Target, Thioredoxin 1 from Clostridiaceae: MLELNKDNFEAEVVQSEKPVFVDFWGDKCEICKELMPGVHGLEEKYADKIKFASLNIGAARRLAISQRVLGLPTMIIYKGGEKVATITPDKISSLDDVENFIKGFCDTL
Starting binder, a nanobody: QVQLVESGGGLVQAGGSLRLSCAASGFTVGNVSTAWYRQAPGKEREWVAAISFIDDSTKYADSVKGRFTISRDNAKNTVYLQMNSLKPEDTAVYYCYVRASGDYWGQGTQVTVSA

Co-folded model of the target and the binder:
């Protein structure tokens, strides 16, 4: 899974021709880290439709704020450089919630 | 299901102190920004304090700076508001608040400060 930072976010997310799924996480977020192996598995399943990336907010605080990340985990789908879908901590209790979010978007393509 | 439950309100004399608690369920309190609001009788709900999940930085309304302290205990999944040097104008129902997919409010706890 591609790791994002302040230096590559524009090129890899904003200028991407494919839709981009971004997993915002942090070192202190245990559920974020518990979900990560499963999210890697979803990348293999959906890679032909959507590009997967992750962003550690501890290394990119201003960027996370600019994307209006209000809590963790937060996952955002970008299309054409714009946010088109967001799932937030109150809606993420398991990997199934993450897959339903990704599949729900991918089914609209 | 997200729930926020405030406690610790009550009647106190001016100059006194109270500590409010906001017990959270359905999410980890250290992973979201949390705020306190209050509503005095006949007035609109106003922001009081906030704590950021990113760096634990805190912000306060001018009316409470130096008297109130917001803090978090991740082990208890609880956010606190320590209120010192209370004034009658601090009398209000106090609400804890989280914004995620929507706005989540507790039911509130009454704080009454007598002269």
């Amino acid at each position: 899974m591609l790791e994002l930072n302040k230096d590559n976010f524009e090129a890899e997310v904003v200028q991407s021709e494919k839709p981009v799924f971004v997993d915002f996480w942090g070192d202190k977020c245990e559920i974020c880290k518990e979900l990560m192996p499963g999210v890697h598995g979803l990348e293999e399943k959906y890679a032909d439709k959507i590009k997967f990336a992750s962003l550690n907010i501890g290394a990119a605080r201003r960027l996370a704020i600019s994307q209006r990340v209000l809590g963790l985990p937060t996952m955002i789908i970008y299309k054409g450089g714009e946010k088109v879908a967001t799932i937030t901590p109150d809606k993420i209790s398991s990997l199934d919630d993450v897959e339903n979010f990704i599949k729900g978007f991918c089914d609209t393509l | 299901q997200v729930q926020l439950v405030e406690s610790g309100g009550g009647l106190v004399q001016a100059g006194g102190s109270l500590r409010l608690s906001c017990a959270a369920s359905g999410f980890t309190v250290g992973n979201v920004s949390t705020a306190w609001y209050r509503q005095a009788p006949g007035k609109e709900r106003e922001w009081v304090a906030a704590i950021s999940f990113i760096d634990d930085s805190t912000k306060y309304a001018d009316s409470v700076k130096g008297r109130f302290t917001i803090s978090r205990d991740n082990a208890k999944n609880t956010v606190y508001l320590q209120m010192n040097s209370l004034k009658p104008e601090d009398t209000a129902v106090y609400y804890c608040y989280v914004r995620a997919s929507g706005d989540y409010w507790g039911q509130g706890t009454q704080v009454t400060v007598s002269a």

Thioredoxins are small proteins that use a pair of cysteines to reduce disulfide bonds in other proteins. The structures and effects described here are plausible predictions from a structural model, and none has been verified by experiment. Residues are numbered sequentially along each chain.

The site on the target combines loops and helix surface. One loop contributes K28 and C29, and another runs from R68 through V69, L70 and G71 to L72. Helical residues I57, R61, A64 and I65 form one flank. On the other are T88, at the end of a loop, and P89, D90 and K91 in a helix. The site is therefore greasy in the middle, with positive charge at R61, R68 and K91 and negative charge at D90.

The nanobody meets this surface with its three variable loops, the CDRs. In CDR1, N31 and S33 form backbone hydrogen bonds with the target's L72 and L70. In CDR2, F53 lies against I57 and the V69 to L72 stretch, I54 touches R61 and I65, and D55 forms a salt bridge with R61. In CDR3, R99 touches L70, while A100, S101 and Y104 gather around D90.

## Mutant 1: N to K at position 31

This substitution puts a lysine in CDR1, and the mutant is predicted to bind far worse. The starting design stays the current lead. N31 had contacted the target's C29 and L72 and shared a backbone hydrogen bond with L72. With K31 the model finds no placement it can trust, so no new contacts can be read. One possible reason is charge: the lysine would sit near the target's own K28, and like charges repel.

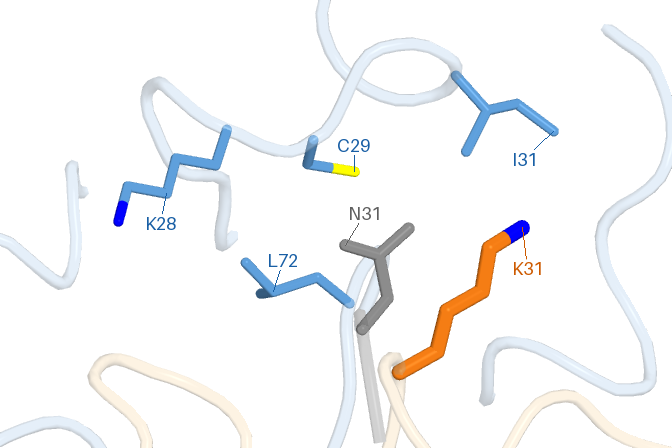
Close-up of N to K at position 31, with the old side chain in gray, the new one in orange and target residues K28, C29, I31 and L72 in blue. Here and below, any dashes link polar atoms that lie close in one sampled model; the discussion ignores those that don't recur across predictions.

## Mutant 2: S to D at position 33 and R to E at position 99

Two substitutions arrive together, one in CDR1 and one in CDR3. The modelled interface improves, and this mutant becomes the current lead. Position 33 keeps its backbone hydrogen bond with the target's L70. At position 99, R had only touched L70; E keeps that contact and adds a salt bridge with R68. Swapping a positive side chain for a negative one beside an arginine probably helps, but the two changes were not separated, so neither can claim the gain.

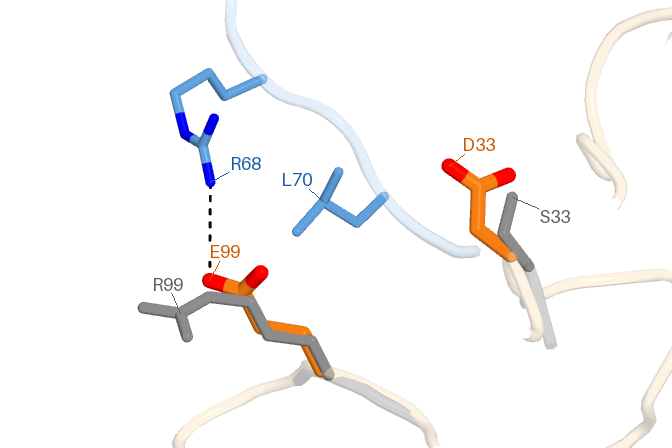
Close-up of R to E at position 99 and S to D at position 33, with target residues R68 and L70.

## Mutant 3: I to V at position 54

Here a CDR2 isoleucine becomes the slightly smaller valine. The prediction barely moves, and the current lead is kept. I54 had touched the target's R61 and I65; V54 reaches only R61, while the neighboring D55 now also rests against R61. Both side chains are nonpolar and similar in size, which may be why so little changes.

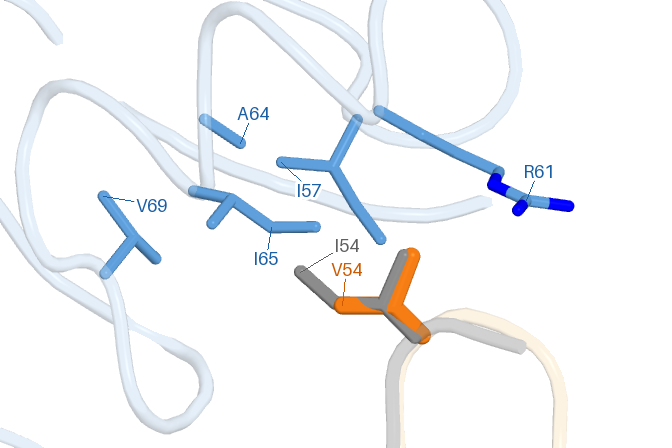
Close-up of I to V at position 54, with target residues I57, R61, A64, I65 and V69.

## Mutant 4: D to E at position 33 and S to I at position 101

This pair lengthens the acid in CDR1 and replaces a small polar residue in CDR3 with a bulky nonpolar one. The mutant is predicted to bind far worse, so it is set aside. E33 preserves the backbone hydrogen bond with the target's L70. S101 had made backbone hydrogen bonds to T88 and D90, a side-chain hydrogen bond to D90 and a contact with K91. I101 keeps none of these and instead touches P89 and D90. Y104 also loses its hydrogen bond to D90, although D55 gains a salt bridge with R61. The lost polar contacts around D90 are a likely cause, but the substitutions were tested only as a pair.

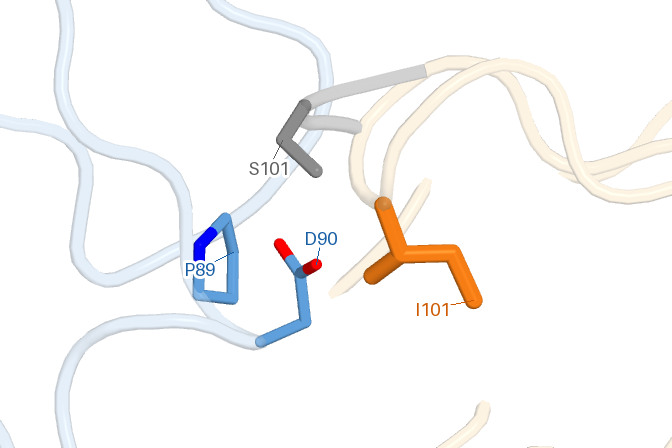
Close-up of S to I at position 101, with the old binder laid onto the new pose and target residues P89 and D90.

## Mutant 5: N to P at position 31

Position 31 is revisited, this time with proline. The modelled interface deteriorates badly, and the current lead remains. N31 had touched the target's C29 and L72 and held its backbone hydrogen bond with L72. For P31 the model again offers no trustworthy placement, so the contacts cannot be compared. Proline's rigid ring may suit this part of the loop poorly.

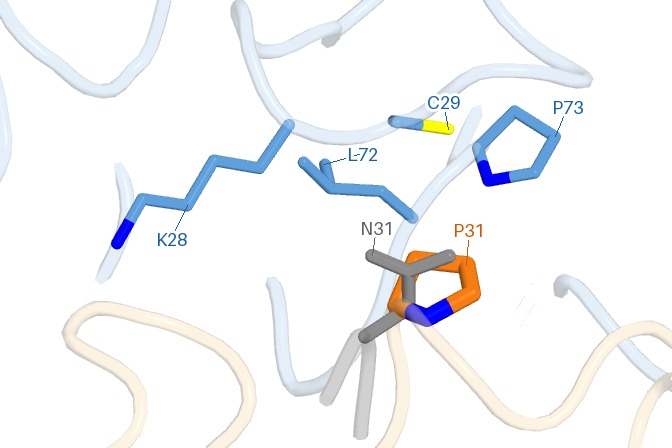
Close-up of N to P at position 31, with target residues K28, C29, L72 and P73.

## Mutant 6: N to L at position 31

The same CDR1 asparagine now becomes leucine. This mutant is predicted to bind far better and takes over as the current lead. L31 repeats what N31 did: it touches the target's C29 and L72 and keeps the backbone hydrogen bond with L72. Elsewhere, D33 now touches L70 and I54 reaches A64, while V2 lets go of D90. The side chain of S101 trades its hydrogen bond to D90 for one to T88. A nonpolar side chain may suit C29 and L72 better than a polar one, but the unchanged contacts at position 31 do not account for so large a gain.

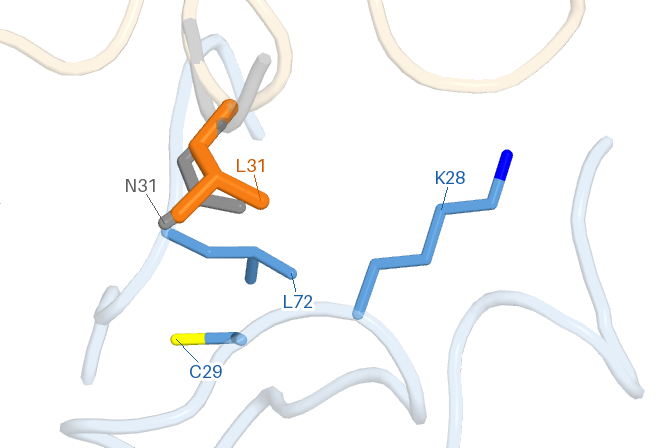
Close-up of N to L at position 31, with target residues K28, C29 and L72.

## Mutant 7: S to H at position 101

In CDR3, serine gives way to the larger histidine. The mutant is predicted to bind worse, and the current lead stands. S101 had formed backbone hydrogen bonds to the target's T88 and D90, a side-chain hydrogen bond to T88 and a contact with K91. H101 merely touches D90. A100 shifts from D90 to L70 and P89, and the backbone hydrogen bond from G102 to D90 disappears. Histidine's bulk may be what displaces the close polar contacts that serine allowed.

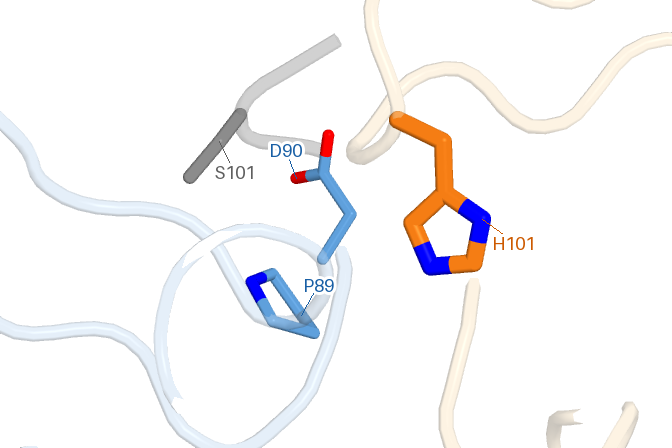
Close-up of S to H at position 101, with the old binder laid onto the new pose and target residues P89 and D90.

## Mutant 8: A to M at position 100

A short CDR3 side chain is replaced by a long, flexible, nonpolar one. The modelled interface improves, and this mutant becomes the current lead. A100 had touched only the target's D90, whereas M100 touches both P89 and D90. The side chain of S101 returns to D90 from T88, while F27 and the backbone of G102 lose their contacts with D90. Methionine's extra nonpolar length, which reaches P89, is the likeliest benefit.

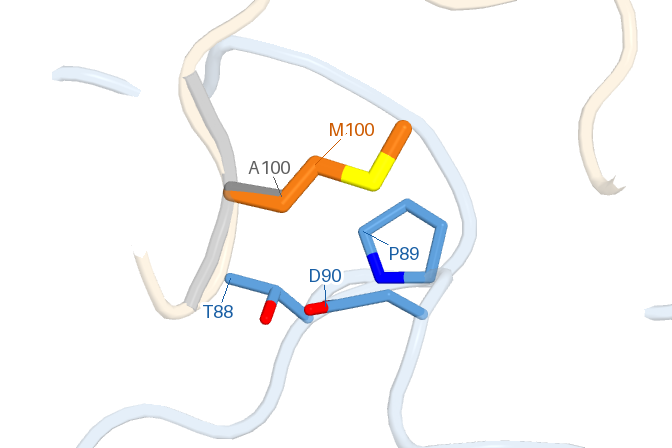
Close-up of A to M at position 100, with target residues T88, P89 and D90.

## Mutant 9: L to N at position 31 and G to R at position 102

One substitution restores the original asparagine in CDR1; the other puts a large, positive residue in CDR3. Together they leave the prediction about where it was, and the lead does not change. L31 had touched the target's K28 and C29; N31 touches only C29, with the backbone hydrogen bond to L72 intact. Position 102 lies at the edge of the contact, barely meeting D90 as either G or R. The contacts do not show why restoring asparagine costs so little here, and a small benefit from R102 could be hiding a loss.

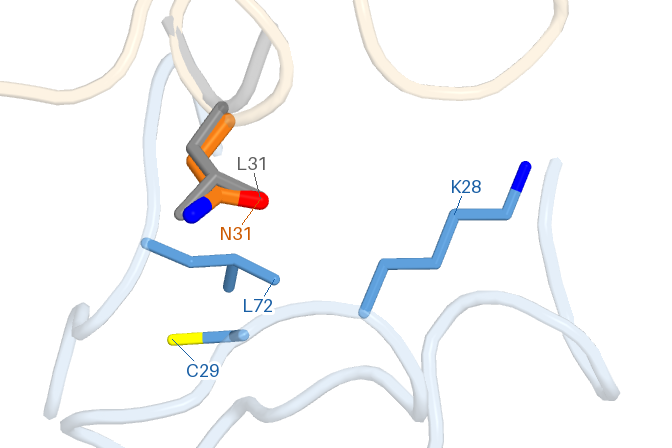
Close-up of L to N at position 31, with target residues K28, C29 and L72.

## Mutant 10: I to L at position 54 and M to S at position 100

This mutant reshapes a nonpolar side chain in CDR2 and swaps methionine for a small polar residue in CDR3. It is predicted to bind far worse, so the current lead carries on. I54 had touched the target's R61, A64 and I65; L54 touches I57 and I65. S100 gains hydrogen bonds to T88 and D90 but gives up P89. V32 also loses G71, and D33 loses its side-chain contact with L70. Less nonpolar contact is a reasonable suspect, though the pair cannot be untangled.

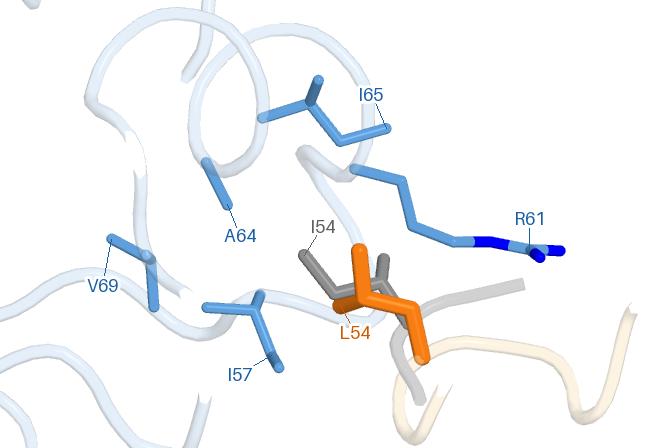
Close-up of I to L at position 54, with target residues I57, R61, A64, I65 and V69.

## Mutant 11: L to Y at position 31 and D to Y at position 33

Two tyrosines enter CDR1. The mutant is predicted to bind worse and is not carried forward. Y31 keeps L31's contacts with the target's K28 and C29, adds L72, and makes a side-chain hydrogen bond to the backbone of K28. Y33 holds on to L70 just as D33 did. D55 even gains a salt bridge with R61, against the loss of I54's contact with A64. On contacts alone this looks like a gain, so they do not explain the result.

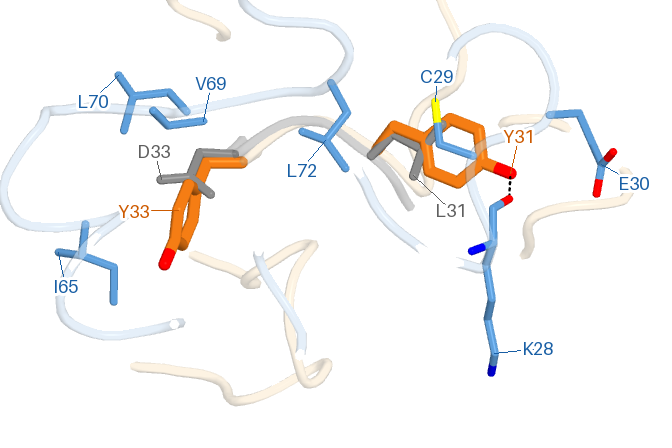
Close-up of L to Y at position 31 and D to Y at position 33, with target residues K28, C29, E30, I65, V69, L70 and L72.

## Mutant 12: S to A at position 101 and G to I at position 102

In CDR3, serine loses its hydroxyl and the neighboring glycine gains a nonpolar side chain. The prediction is essentially unchanged, and the lead stays put. A101 keeps the backbone hydrogen bonds to the target's T88 and D90 and the contact with K91, losing only the side-chain hydrogen bond to D90. I102, like G102, scarcely meets D90. Alanine is small enough to preserve the backbone contacts, which may matter more than the hydroxyl, unless I102 is compensating.

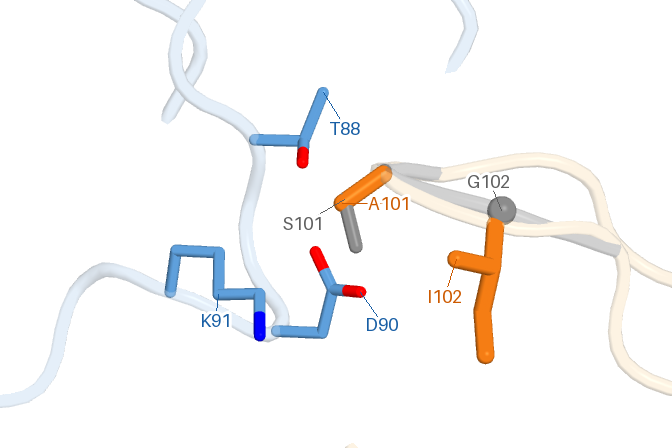
Close-up of S to A at position 101 and G to I at position 102, with target residues T88, D90 and K91.

## Mutant 13: L to W at position 31

Leucine in CDR1 becomes tryptophan, the largest side chain. The modelled interface deteriorates, leaving the current lead in place. W31 retains the contacts with the target's K28 and C29 and the backbone hydrogen bond with L72. It also touches E30 and I31 and makes a side-chain hydrogen bond to the backbone of K28. More contacts, then, come with a poorer prediction; the bulk of the side chain may carry a cost that the contacts do not reveal.

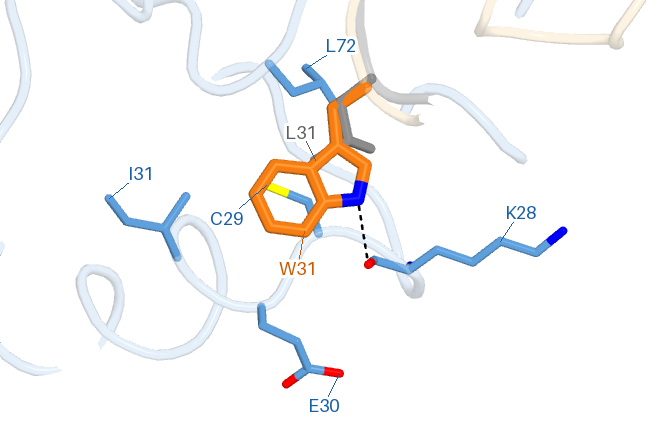
Close-up of L to W at position 31, with target residues K28, C29, E30, I31 and L72.

## Mutant 14: F to Y at position 53

This CDR2 substitution adds a hydroxyl to an aromatic ring. The mutant is predicted to bind about as well as the current lead, which is retained. F53 had covered the target's I57, V69, L70, G71 and L72. Y53 keeps all but I57 and adds a side-chain hydrogen bond to the backbone of V69. D33 loses its side-chain contact with L70, and I54 loses A64. The new hydrogen bond may roughly offset the lost nonpolar contact.

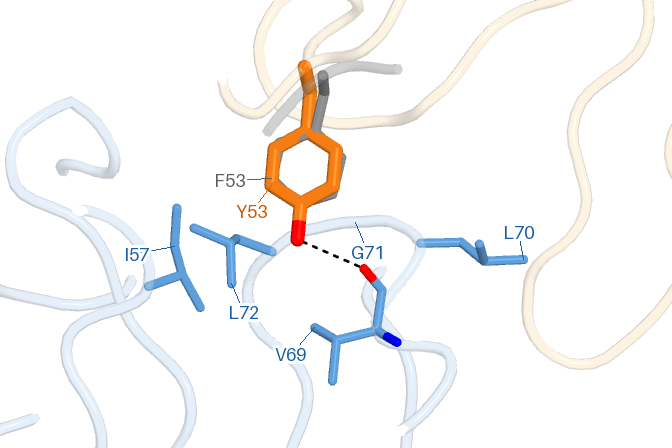
Close-up of F to Y at position 53, with target residues I57, V69, L70, G71 and L72.

## Mutant 15: L to I at position 31

One nonpolar side chain replaces another of the same size in CDR1. There is no real change in the prediction, and the current lead is kept. I31 touches the target's K28 and C29 as L31 did, adds L72 and keeps the backbone hydrogen bond there. F53 loses its contact with I57. The close similarity of the two side chains probably explains the even result.

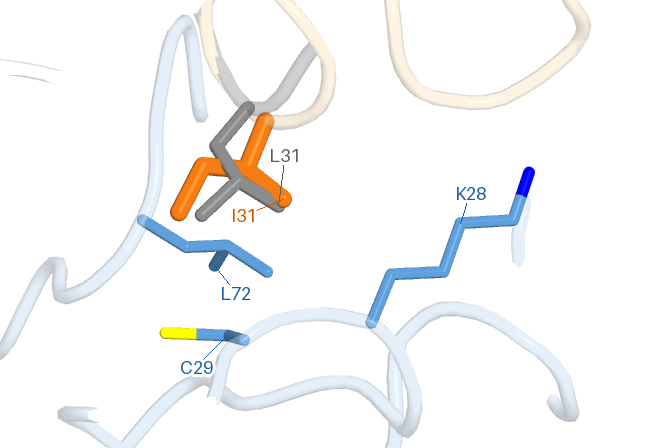
Close-up of L to I at position 31, with target residues K28, C29 and L72.

## Mutant 16: L to P at position 31

Proline returns to position 31, now in place of leucine. The mutant is predicted to bind worse, and the current lead is unchanged. This time the model does place P31: it touches the target's L72 and keeps the backbone hydrogen bond there, but loses K28 and C29. V2 regains D90, while I54 loses A64. Proline's smaller side chain may simply offer less nonpolar surface to K28 and C29.

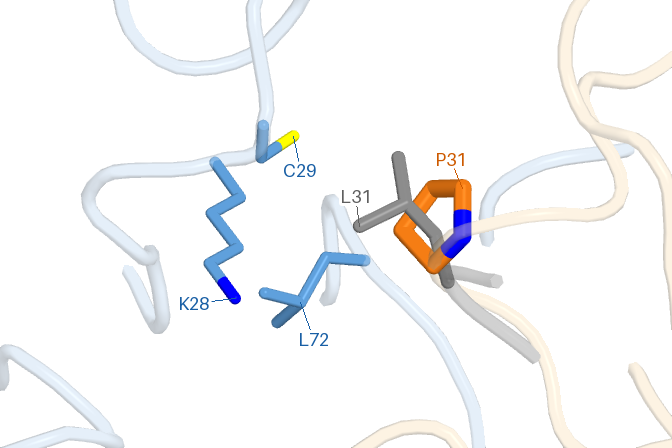
Close-up of L to P at position 31, with target residues K28, C29 and L72.

## The best design and what the target wants

The best design is the lead set by mutant 8. It carries L31, D33, E99 and M100, and is predicted to bind far better than the starting nanobody.

Best design: QVQLVESGGGLVQAGGSLRLSCAASGFTVGLVDTAWYRQAPGKEREWVAAISFIDDSTKYADSVKGRFTISRDNAKNTVYLQMNSLKPEDTAVYYCYVEMSGDYWGQGTQVTVSA

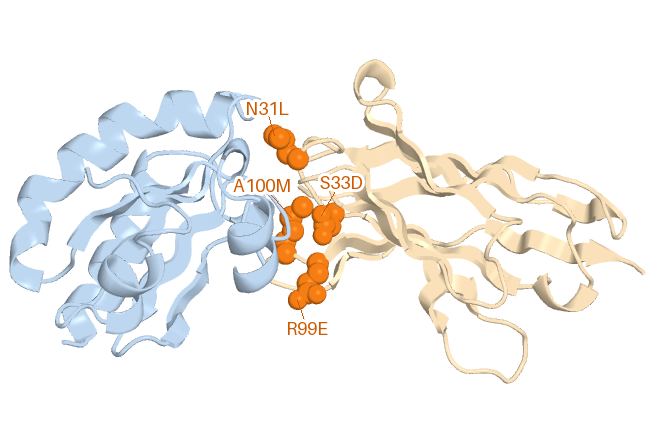
The whole final complex, with the target in pale blue, the binder in pale orange and the side chains that differ from the start as orange spheres.

At position 31, facing the target's K28, C29 and L72, the predictions favor a medium-sized nonpolar side chain, leucine or isoleucine. Lysine and proline are best avoided, and tryptophan is also predicted to be worse. Tyrosine did poorly only alongside a second change. Asparagine is less settled: replacing it with leucine helped greatly, yet restoring it later, together with R102, cost little.

In CDR2, the predictions favor an aromatic residue at position 53 against I57 and the V69 to L72 stretch, with phenylalanine and tyrosine about equal. Position 54, beside R61 and I65, accepts isoleucine or valine; leucine was tried only in a poor pair.

In CDR3, an acid at position 99 can pair with R68, and D33 came with it in an improved design, though their shares are unknown. Position 100 favors a long nonpolar side chain that reaches P89 and D90. Position 101 appears to need a small residue, serine or perhaps alanine, whose backbone can hydrogen bond to T88 and D90; histidine is predicted to be worse there, and isoleucine appeared in a much worse pair. Position 102 barely meets the target, and its changes, always made with another, showed no clear effect.

The broader lesson is that added contacts do not guarantee a better prediction. What the model favors here is a nonpolar fit over the greasy center, negative charge facing R68, and small, close backbone contacts beside D90.